# Fitting a nanobody to a Bacillus zinc ribbon protein

A helical glutamate, with both its backbone and its side chain available for hydrogen bonding, marked the site examined here on a zinc ribbon domain-containing protein from Bacillus.

Target sequence: MKTCAYCGSELASNYCSYCEMNLKPDDILENGQRKKHTLSYEPDPADIYKSTPELLKSKTIELIFLLKYARKYRSDVYNGRVNIYRAKQAGQSNEQLEQFQQDSYKEYEKATRKVWVIENIIADRIGYIPEEINDKFLFAYLNKIEKKQGKLMMMKSRS

Starting nanobody: EVQLVESGGGLVQTGDSLRLSCAASGSIFGVFAMAWFRQAPGKQRELVARVFILGSTSYADFAKVRFTISRDTAKQTVYLQMSSLRPEDTAVYYCAVETALAEYWGQGTQVTVSS

Co-folded model of the target and the binder:
Amino acid sequence: MKTCAYCGSELASNYCSYCEMNLKPDDILENGQRKKHTLSYEPDPADIYKSTPELLKSKTIELIFLLKYARKYRSDVYNGRVNIYRAKQAGQSNEQLEQFQQDSYKEYEKATRKVWVIENIIADRIGYIPEEINDKFLFAYLNKIEKKQGKLMMMKSRS
Amino acid sequence: EVQLVESGGGLVQTGDSLRLSCAASGSIFGVFAMAWFRQAPGKQRELVARVFILGSTSYADFAKVRFTISRDTAKQTVYLQMSSLRPEDTAVYYCAVETALAEYWGQGTQVTVSS
């Protein structure tokens, strides 16, 4: 039984009469099901490369992971990644590492703007910008995502 | 575990062009950049070019005009387009993925430029 993802009404077409709108294919579900907002797997930290249009299409939980990664990347570029990097590299001179630090300044600006993009998309959706994204925050968010999403939009039986 | 697969090397003549490719596989956390290095016989390994995650690039002086690094982030692949090759560009060219924890290196691909 096809149902509207917003109101749970039975559908004979792509038009929902209660919502008064034509539905996109993703908004036509079955048996009162709700859309899923969970992730199948944790985003790759390198996915911070995604453009603003691509990020606008991402799920909010994905953006929260990416914000954590983008903030860490920005910090690593700014605060001392050269020292960590140099300790793990063999054969590079101090001049090569200094050049790496200078070249990375342009990257710091790009990383800062990426953090702002993700922050502002999140704020548009949830009304605030998370200040600290740790494992406790993420686990709490994941639990909230799953709560009512499995509950079907079904009318109670008539007697 | 990351693995790097390099291709595109070979024997060419002075003035020719080559395009080197390096595909990265596996999960890599903390990636800063992908880079090309080269090592000529009897010399130290030297940076050719680097591209950072968000697109910033840097080049060694010898490469600034003649070489272009680029990246296909969807495929985790980095390219080095080499133009106007000279005998002094003869070297083993190594792909690297640079992370906060470690550098990962390819096996190298030989580029030989004859006069």
């Amino acid at each position: 039984m096809k149902t509207c993802a917003y109101c749970g009404s039975e559908l004979a077409s792509n038009y929902c009469s209660y919502c008064e709108m034509n539905l996109k294919p993703d908004d036509i579900l079955e048996n009162g099901q709700r859309k899923k907002h969970t992730l199948s797997y944790e985003p790759d930290p390198a996915d911070i490369y995604k453009s603003t249009p691509e990020l606008l299409k991402s799920k909010t939980i994905e953006l929260i992971f990416l914000l954590k990664y983008a903030r860490k990347y920005r910090s690593d570029v700014y605060n001392g990644r050269v020292n960590i990097y140099r300790a793990k590299q063999a054969g590079q001179s101090n001049e090569q590492l200094e050049q790496f630090q200078q070249d990375s300044y342009k990257e710091y600006e790009k990383a800062t703007r990426k953090v702002w993009v993700i922050e502002n998309i999140i704020a548009d959706r949830i009304g605030y910008i998370p200040e600290e994204i740790n494992d406790k925050f993420l686990f709490a968010y994941l639990n909230k995502i799953e709560k009512k999403q499995g509950k079907l939009m079904m009318m109670k039986s008539r007697s | 575990e990351v693995q790097l697969v390099e291709s595109g090397g070979g024997l060419v003549q002075t003035g020719d062009s080559l395009r080197l490719s390096c595909a990265a596989s596996g999960s890599i956390f903390g990636v800063f950049a992908m880079a090309w290095f080269r090592q000529a016989p009897g010399k130290q390994r030297e940076l050719v070019a680097r591209v950072f995650i968000l697109g910033s690039t840097s080049y060694a002086d010898f490469a600034k005009v003649r070489f272009t690094i680029s990246r296909d982030t969807a495929k985790q692949t980095v390219y080095l387009q080499m133009s106007s090759l000279r005998p002094e560009d003869t070297a083993v060219y190594y792909c690297a993925v640079e992370t906060a924890l470690a550098e990962y290196w390819g096996q190298g691909t030989q580029v030989t430029v004859s006069s």

In the starting model, that glutamate, target E107, hydrogen-bonded with I53, L54 and S56 in the binder's CDR2 loop, while target Y73 and F100 offered aromatic surfaces nearby. All structures and binding outcomes here were predicted, not measured. Numbering runs sequentially along each chain, not by an antibody scheme, and "the template" means the best design so far.

## 1. F52Y/A100S

Binder F52 lay against target F100, D103, S104 and E107, while A100 in CDR3 grazed target D76. The change was predicted to help, and this design became the template. The pose shifted, leaving Y52 against E107 alone and bringing binder L54 to target Y49. Added hydroxyls may have suited the polar surroundings, but neither substitution was tested separately.

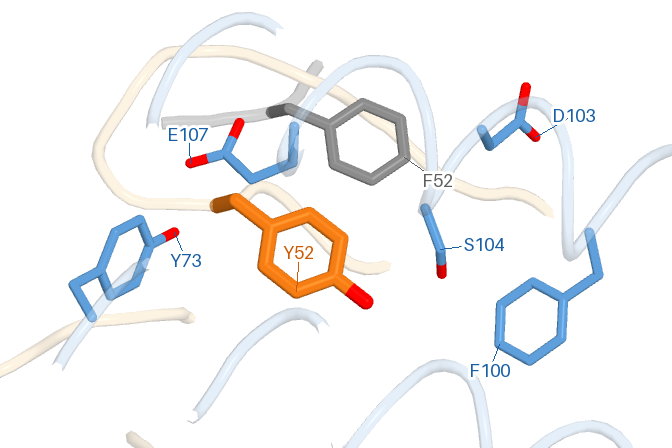
F52Y near target F100 and E107, with the old side chain gray, the new one orange and target residues blue. Throughout, dashed lines are the polar contacts of just the one model drawn; some don't hold up in repeat predictions, and the text doesn't count them.

## 2. L54A/S56G/Y59D

Binder L54 nestled among target I48, Y49, Y73, E107, K110 and A111. Binder S56 hydrogen-bonded to E107, and Y59 brushed target D103. With these substitutions, the nanobody was expected to bind far more loosely. No reliable pose emerged, plausibly because both leucine packing and the serine hydroxyl had been removed.

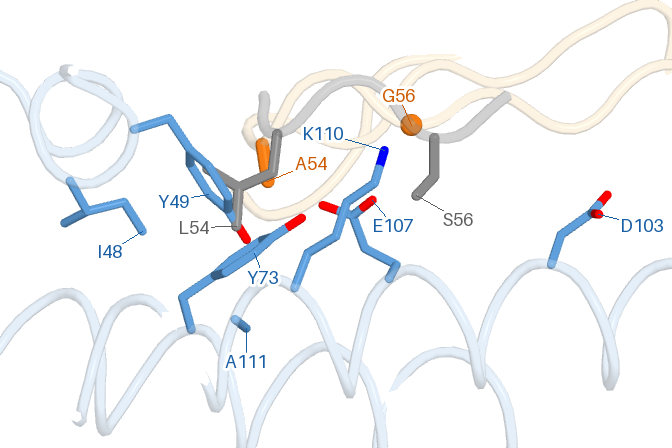
L54A and S56G with target I48, Y73, E107 and K110.

## 3. Y52F/I53T/A102G

Binder Y52 touched target E107, I53 met target I48 and Y73, and A102 had no lasting partner. Predicted affinity fell, so the template stayed. In a shifted pose, F52 recovered its original contacts and T53 added backbone hydrogen bonds, but binder L54 left target Y49. The gains perhaps could not repay the loss of a hydroxyl at 52 or hydrophobic surface at 53.

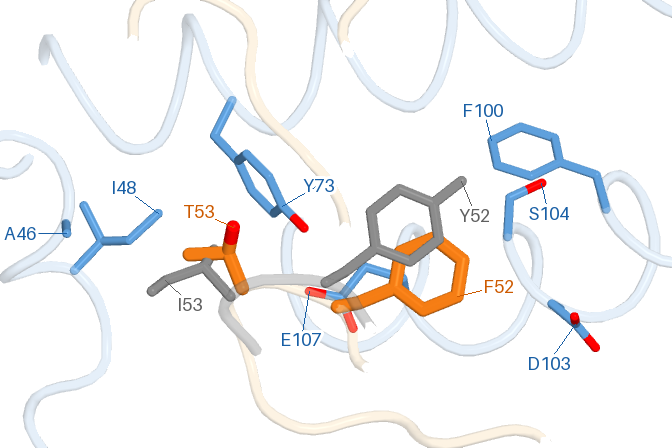
Y52F and I53T beside target I48, Y73, F100 and E107.

## 4. I53S/L54M/S58A

Binder I53 and L54 shared the target patch around I48 and Y73, while S58 rested on target D103. The modelled complex seemed much more loosely bound, and its geometry was uncertain. Small, polar serine and flexible methionine may have covered that patch less well than the branched pair.

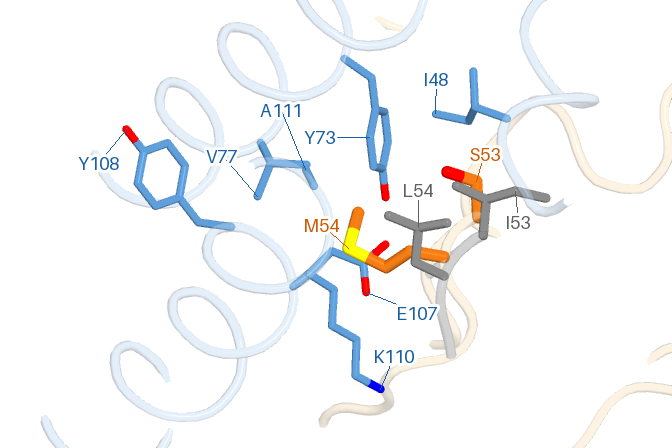
L54M and I53S laid onto the template's pose, near target I48, Y73 and E107.

## 5. G30I/Y52P/S56A

The backbone of binder G30 hydrogen-bonded to target D44, and binder Y52 and S56 both engaged target E107. In the model, this combination appeared to impair binding severely. The nanobody adopted a different pose, with I30 against target I84 and F100 and neither P52 nor A56 in steady contact. Proline may have distorted CDR2, while alanine offered no hydroxyl for E107.

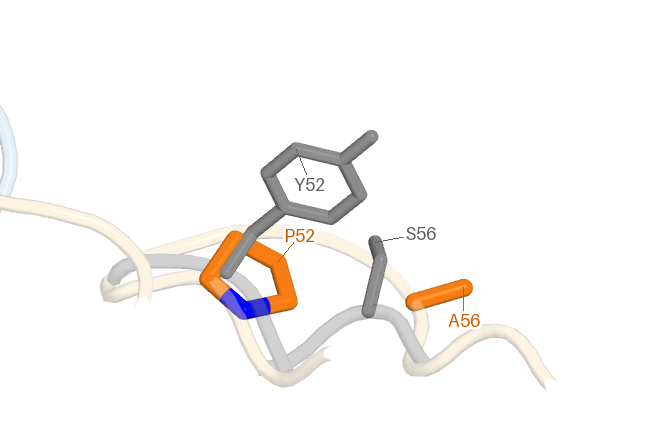
S56A and Y52P, with the old binder laid onto the new pose and no target residue near enough to draw.

## 6. F32H/S56L/Y59F

Binder F32 leaned on target Y73, S56 bonded to target E107, and Y59 skimmed target D103. Against the template, this was predicted to be a much poorer binder, with no dependable placement. Leucine probably fitted badly where a small hydrogen-bond donor had been, though the other substitutions may have contributed.

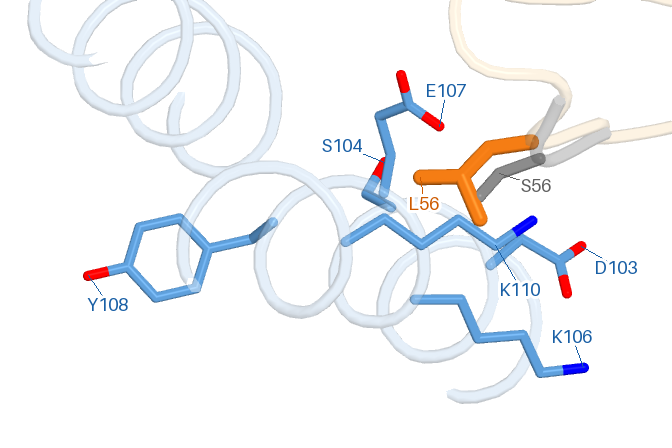
S56L superimposed on the template's pose, beside target K106, E107 and K110.

## 7. F29K/R50I/L54K

Binder F29 contacted target D44 and P45, R50 just reached target F100, and L54 sat between target Y73 and K110. The change seemed to hurt predicted binding badly. No trustworthy contacts could be read, but lysine at 54 would have put charge into a largely nonpolar recess beside target lysines.

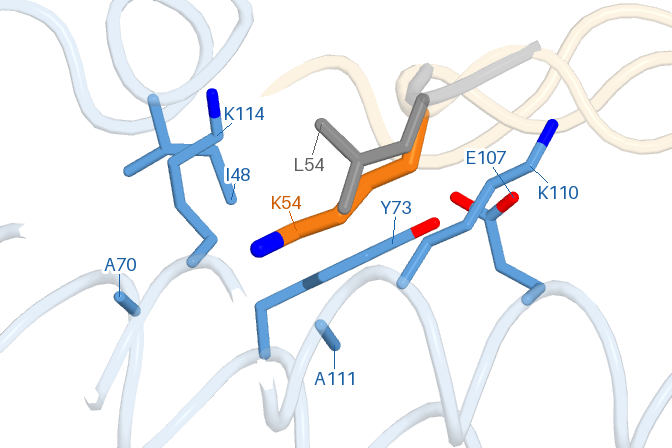
L54K placed in the template's pose, among target Y73, K110 and K114.

## 8. F29D/F32L/S56T

Binder F29 covered target D44 and P45, F32 met target Y73, and S56 lay along target K106 and E107. Once substituted, the nanobody was predicted to bind more tightly, and it became the template. As the pose shifted, D29 lost steady contact, while L32 touched target Y73 and D76 and made a backbone hydrogen bond to Y73. T56 bonded to both E107 and target K110. Threonine plausibly preserved serine's role while adding surface, although the credit could not be divided.

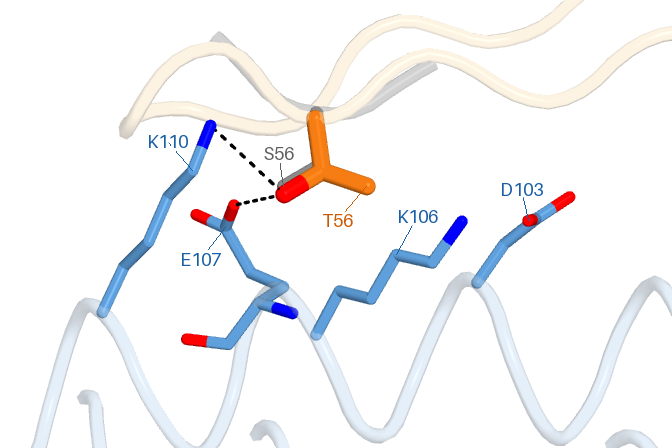
S56T with target D103, K106, E107 and K110.

## 9. L32I/I53L

Binder L32 lay against target Y73 and D76, and I53 against target I48 and Y73. With the isomers exchanged, the modelled complex seemed about as tightly bound, and the template was kept. Both positions retained their contacts; L53 also reached target A46, while binder Y52 lost target S104. Either branching pattern apparently served here.

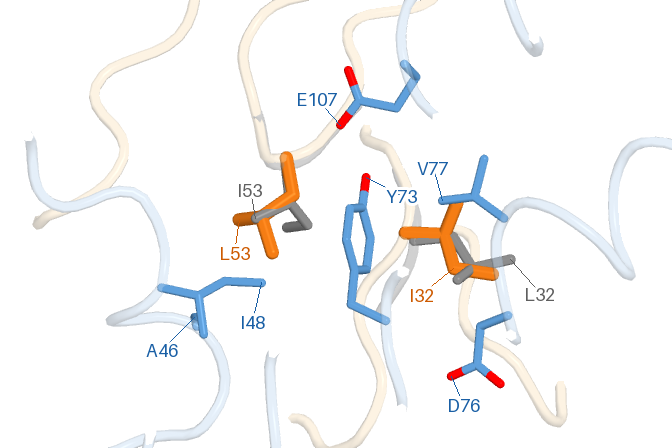
I53L and L32I near target A46, I48, Y73 and D76.

## 10. G55L/T56A/S58G

Binder G55 lightly touched target E107 and K110, T56 hydrogen-bonded to both, and S58 bonded to target D103. The modelled substitutions appeared to weaken binding greatly. L55 gained no real contact, and the side-chain hydrogen bonds at 56 and 58 vanished, a likely cause. The shifted pose also brought binder D61 near the similarly charged target E95.

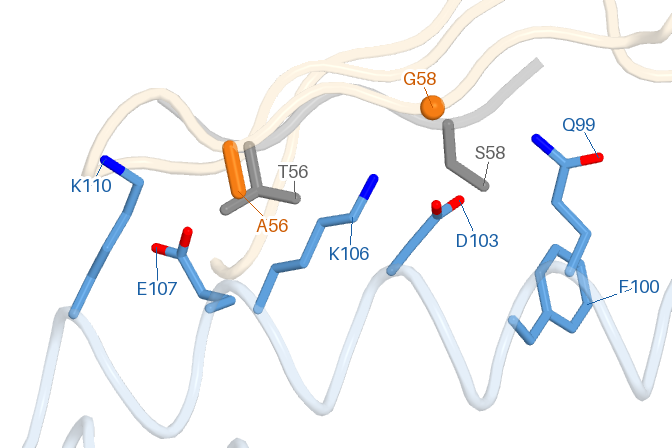
T56A and S58G beside target D103, E107 and K110.

## 11. S58K/Y59D

Binder S58 hydrogen-bonded to target D103, while Y59 grazed D103 and target F100. The pair was predicted to make a poorer binder than the template. K58 lay against target Q99 and D103 without that hydrogen bond, and D59 had no steady partner. Placing a positive charge near an aspartate did not guarantee a salt bridge, and the new acid may have been unwelcome nearby.

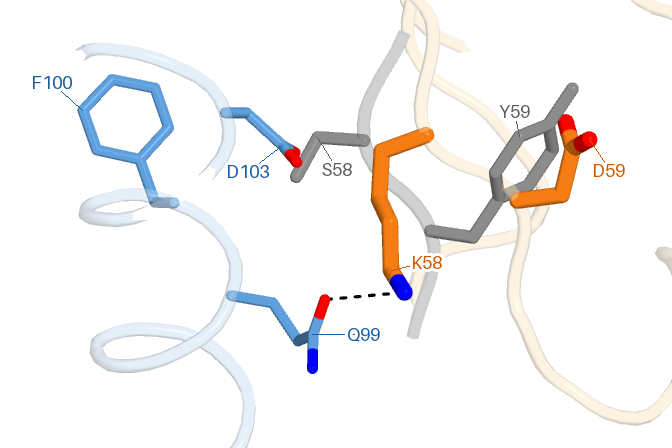
S58K and Y59D with target Q99, F100 and D103.

## 12. L54I/S58D/S100P

Binder L54 filled the recess lined by target I48, Y73 and A111, S58 bonded to target D103, and S100 touched target D76. The change was computed to hurt considerably, leaving no credible pose. Repulsion between D58 and D103, altered branching at 54, or proline's restriction of CDR3 could each have been responsible.

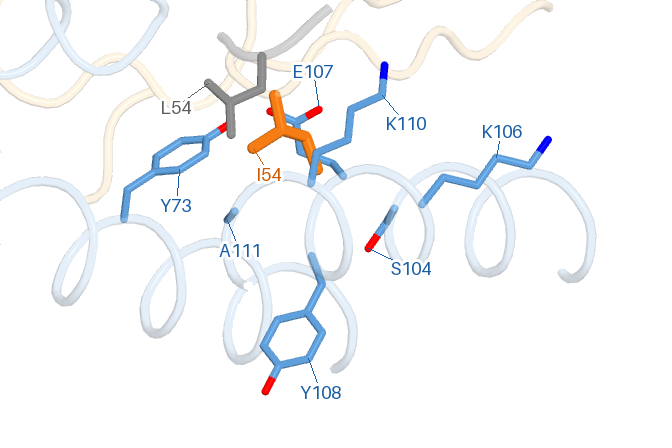
L54I overlaid on the template's pose, near target Y73, E107 and A111.

## 13. L32Y/Y52F/L54N

Binder L32 and L54 both contacted target Y73, and Y52 rested on target S104 and E107. This variant was expected to bind much more loosely, and its position remained unresolved. Asparagine, though close to leucine in size, may have been too polar for the recess, and tyrosine may have crowded position 32.

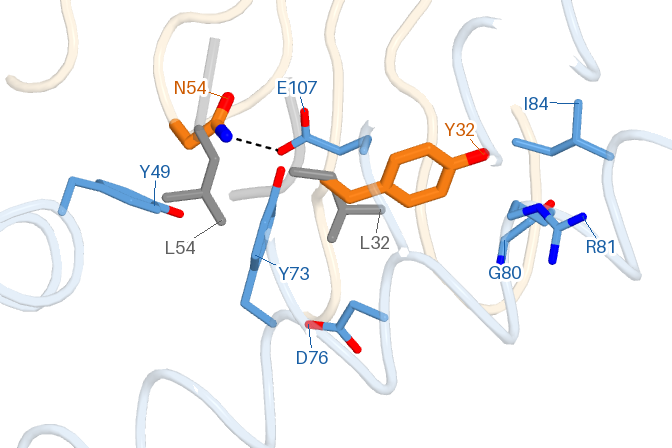
L54N and L32Y with target Y49, Y73, D76 and E107.

## 14. I53S/L54W/S100R

Binder I53 and L54 covered target I48 and Y73, while S100 adjoined target D76. Predicted affinity dropped sharply, and no convincing complex formed. Tryptophan may have overfilled the recess while serine left the neighbouring patch uncovered.

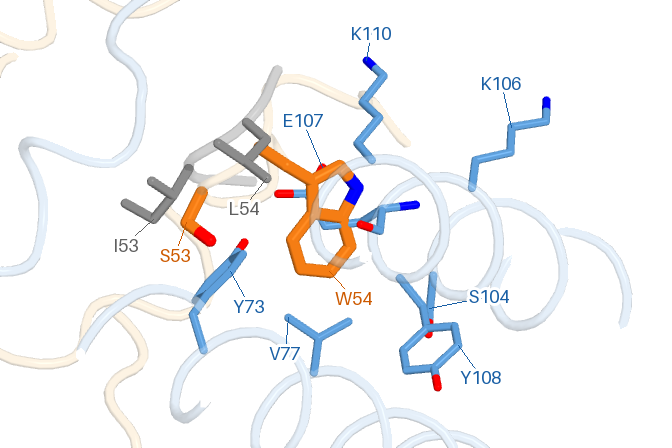
L54W and I53S laid onto the template's pose, beside target Y73, E107 and K110.

## 15. I53L/E98G/E103I

Binder I53 touched target I48 and Y73, whereas the CDR3 residues E98 and E103 had no stable target contacts. The modelled complex seemed more tightly bound, and this design became the template. L53 reached target A46, G98 brushed target F100, and I103 settled against target Q96, L97 and F100. The pose shifted so that binder A33 and A35 also met F100, and binder F37 met Q96. Since I53L had brought no net gain alongside L32I in design 9, replacing the glutamates to give F100 nonpolar surroundings was the likelier explanation.

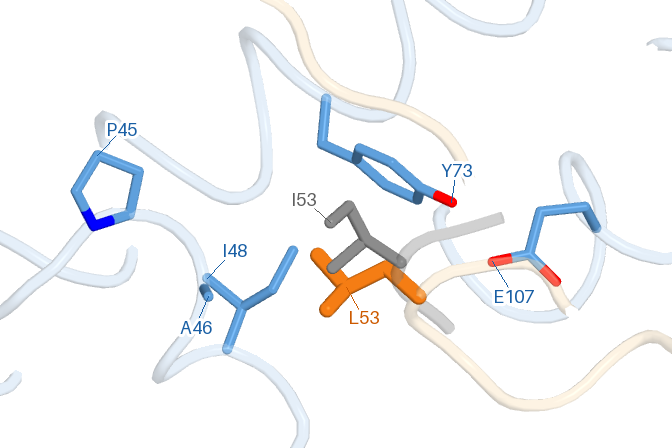
I53L near target A46, I48 and Y73.

## 16. Y52G/L101Y

Binder Y52 now hydrogen-bonded to the backbone of target Q101 and lay along target S104 and E107, while L101 touched target N83. In the model, the pair appeared to impair binding. G52 made only glancing contacts, Y101 merely brushed target L97, and binder L32 and L53 lost some packing. The ring at 52 may therefore have supported its neighbours too.

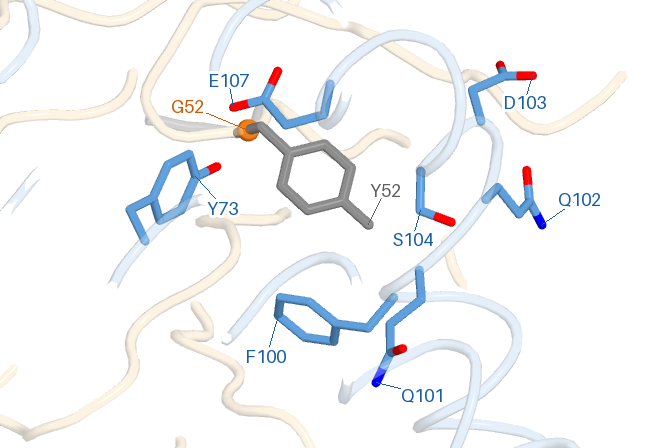
Y52G with target Y73, Q101, S104 and E107.

## 17. L32F/Y52F/I103T

Binder L32 contacted target Y73, D76 and V77, Y52 bonded to target Q101, and I103 covered target Q96, L97 and F100. The result was predicted to be a poorer binder, so the template stood. F32 traded D76 and V77 for Q101, F52 kept its packing but lost the hydrogen bond, and T103 retained only F100. Any of these losses could have mattered.

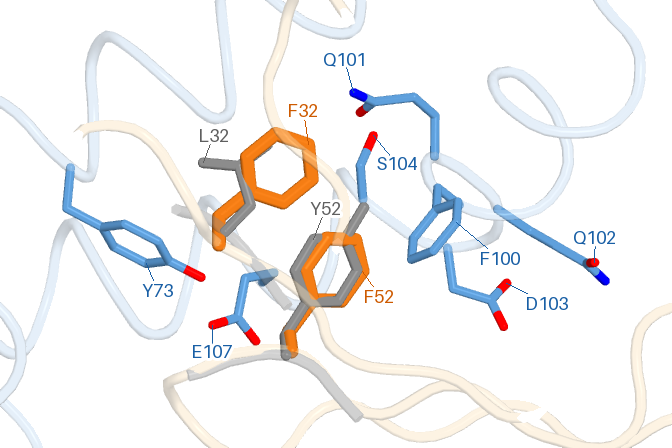
Y52F and L32F beside target Y73, Q101, S104 and E107.

## The resulting nanobody

Design 15 was the best overall, with predicted binding far better than at the start. It carried F29D/F32L/F52Y/I53L/S56T/E98G/A100S/E103I, and its interface was modelled with confidence.

Final sequence: EVQLVESGGGLVQTGDSLRLSCAASGSIDGVLAMAWFRQAPGKQRELVARVYLLGTTSYADFAKVRFTISRDTAKQTVYLQMSSLRPEDTAVYYCAVGTSLAIYWGQGTQVTVSS

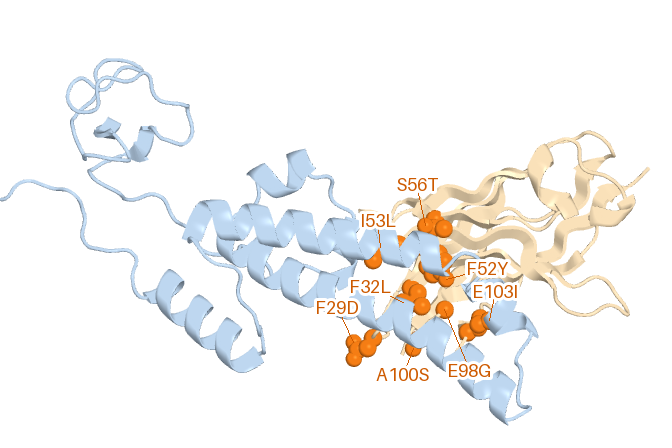
The whole final complex, with the target pale blue, the binder pale orange and side chains that differ from the start as orange spheres.

## What the target wanted

Because substitutions always came in groups, these preferences remained inferences. The predictions favored a CDR2 with leucine at 54, seated among target I48, Y73 and A111; every design replacing it lacked a reliable pose. They also favored small hydroxyl residues facing the target's acids, with threonine or serine at 56 for E107 and serine at 58 for D103. Tyrosine suited 52, where it supplied packing and eventually a hydrogen bond to target Q101.

Around that core, the predictions favored medium aliphatic side chains at binder 32 and 53 against target Y73, and a nonpolar surface, including binder I103, around target F100. They argued against resizing or adding polarity at 54, small polar residues at 53, removing hydroxyls from 52, 56 or 58, and placing either charge at 58.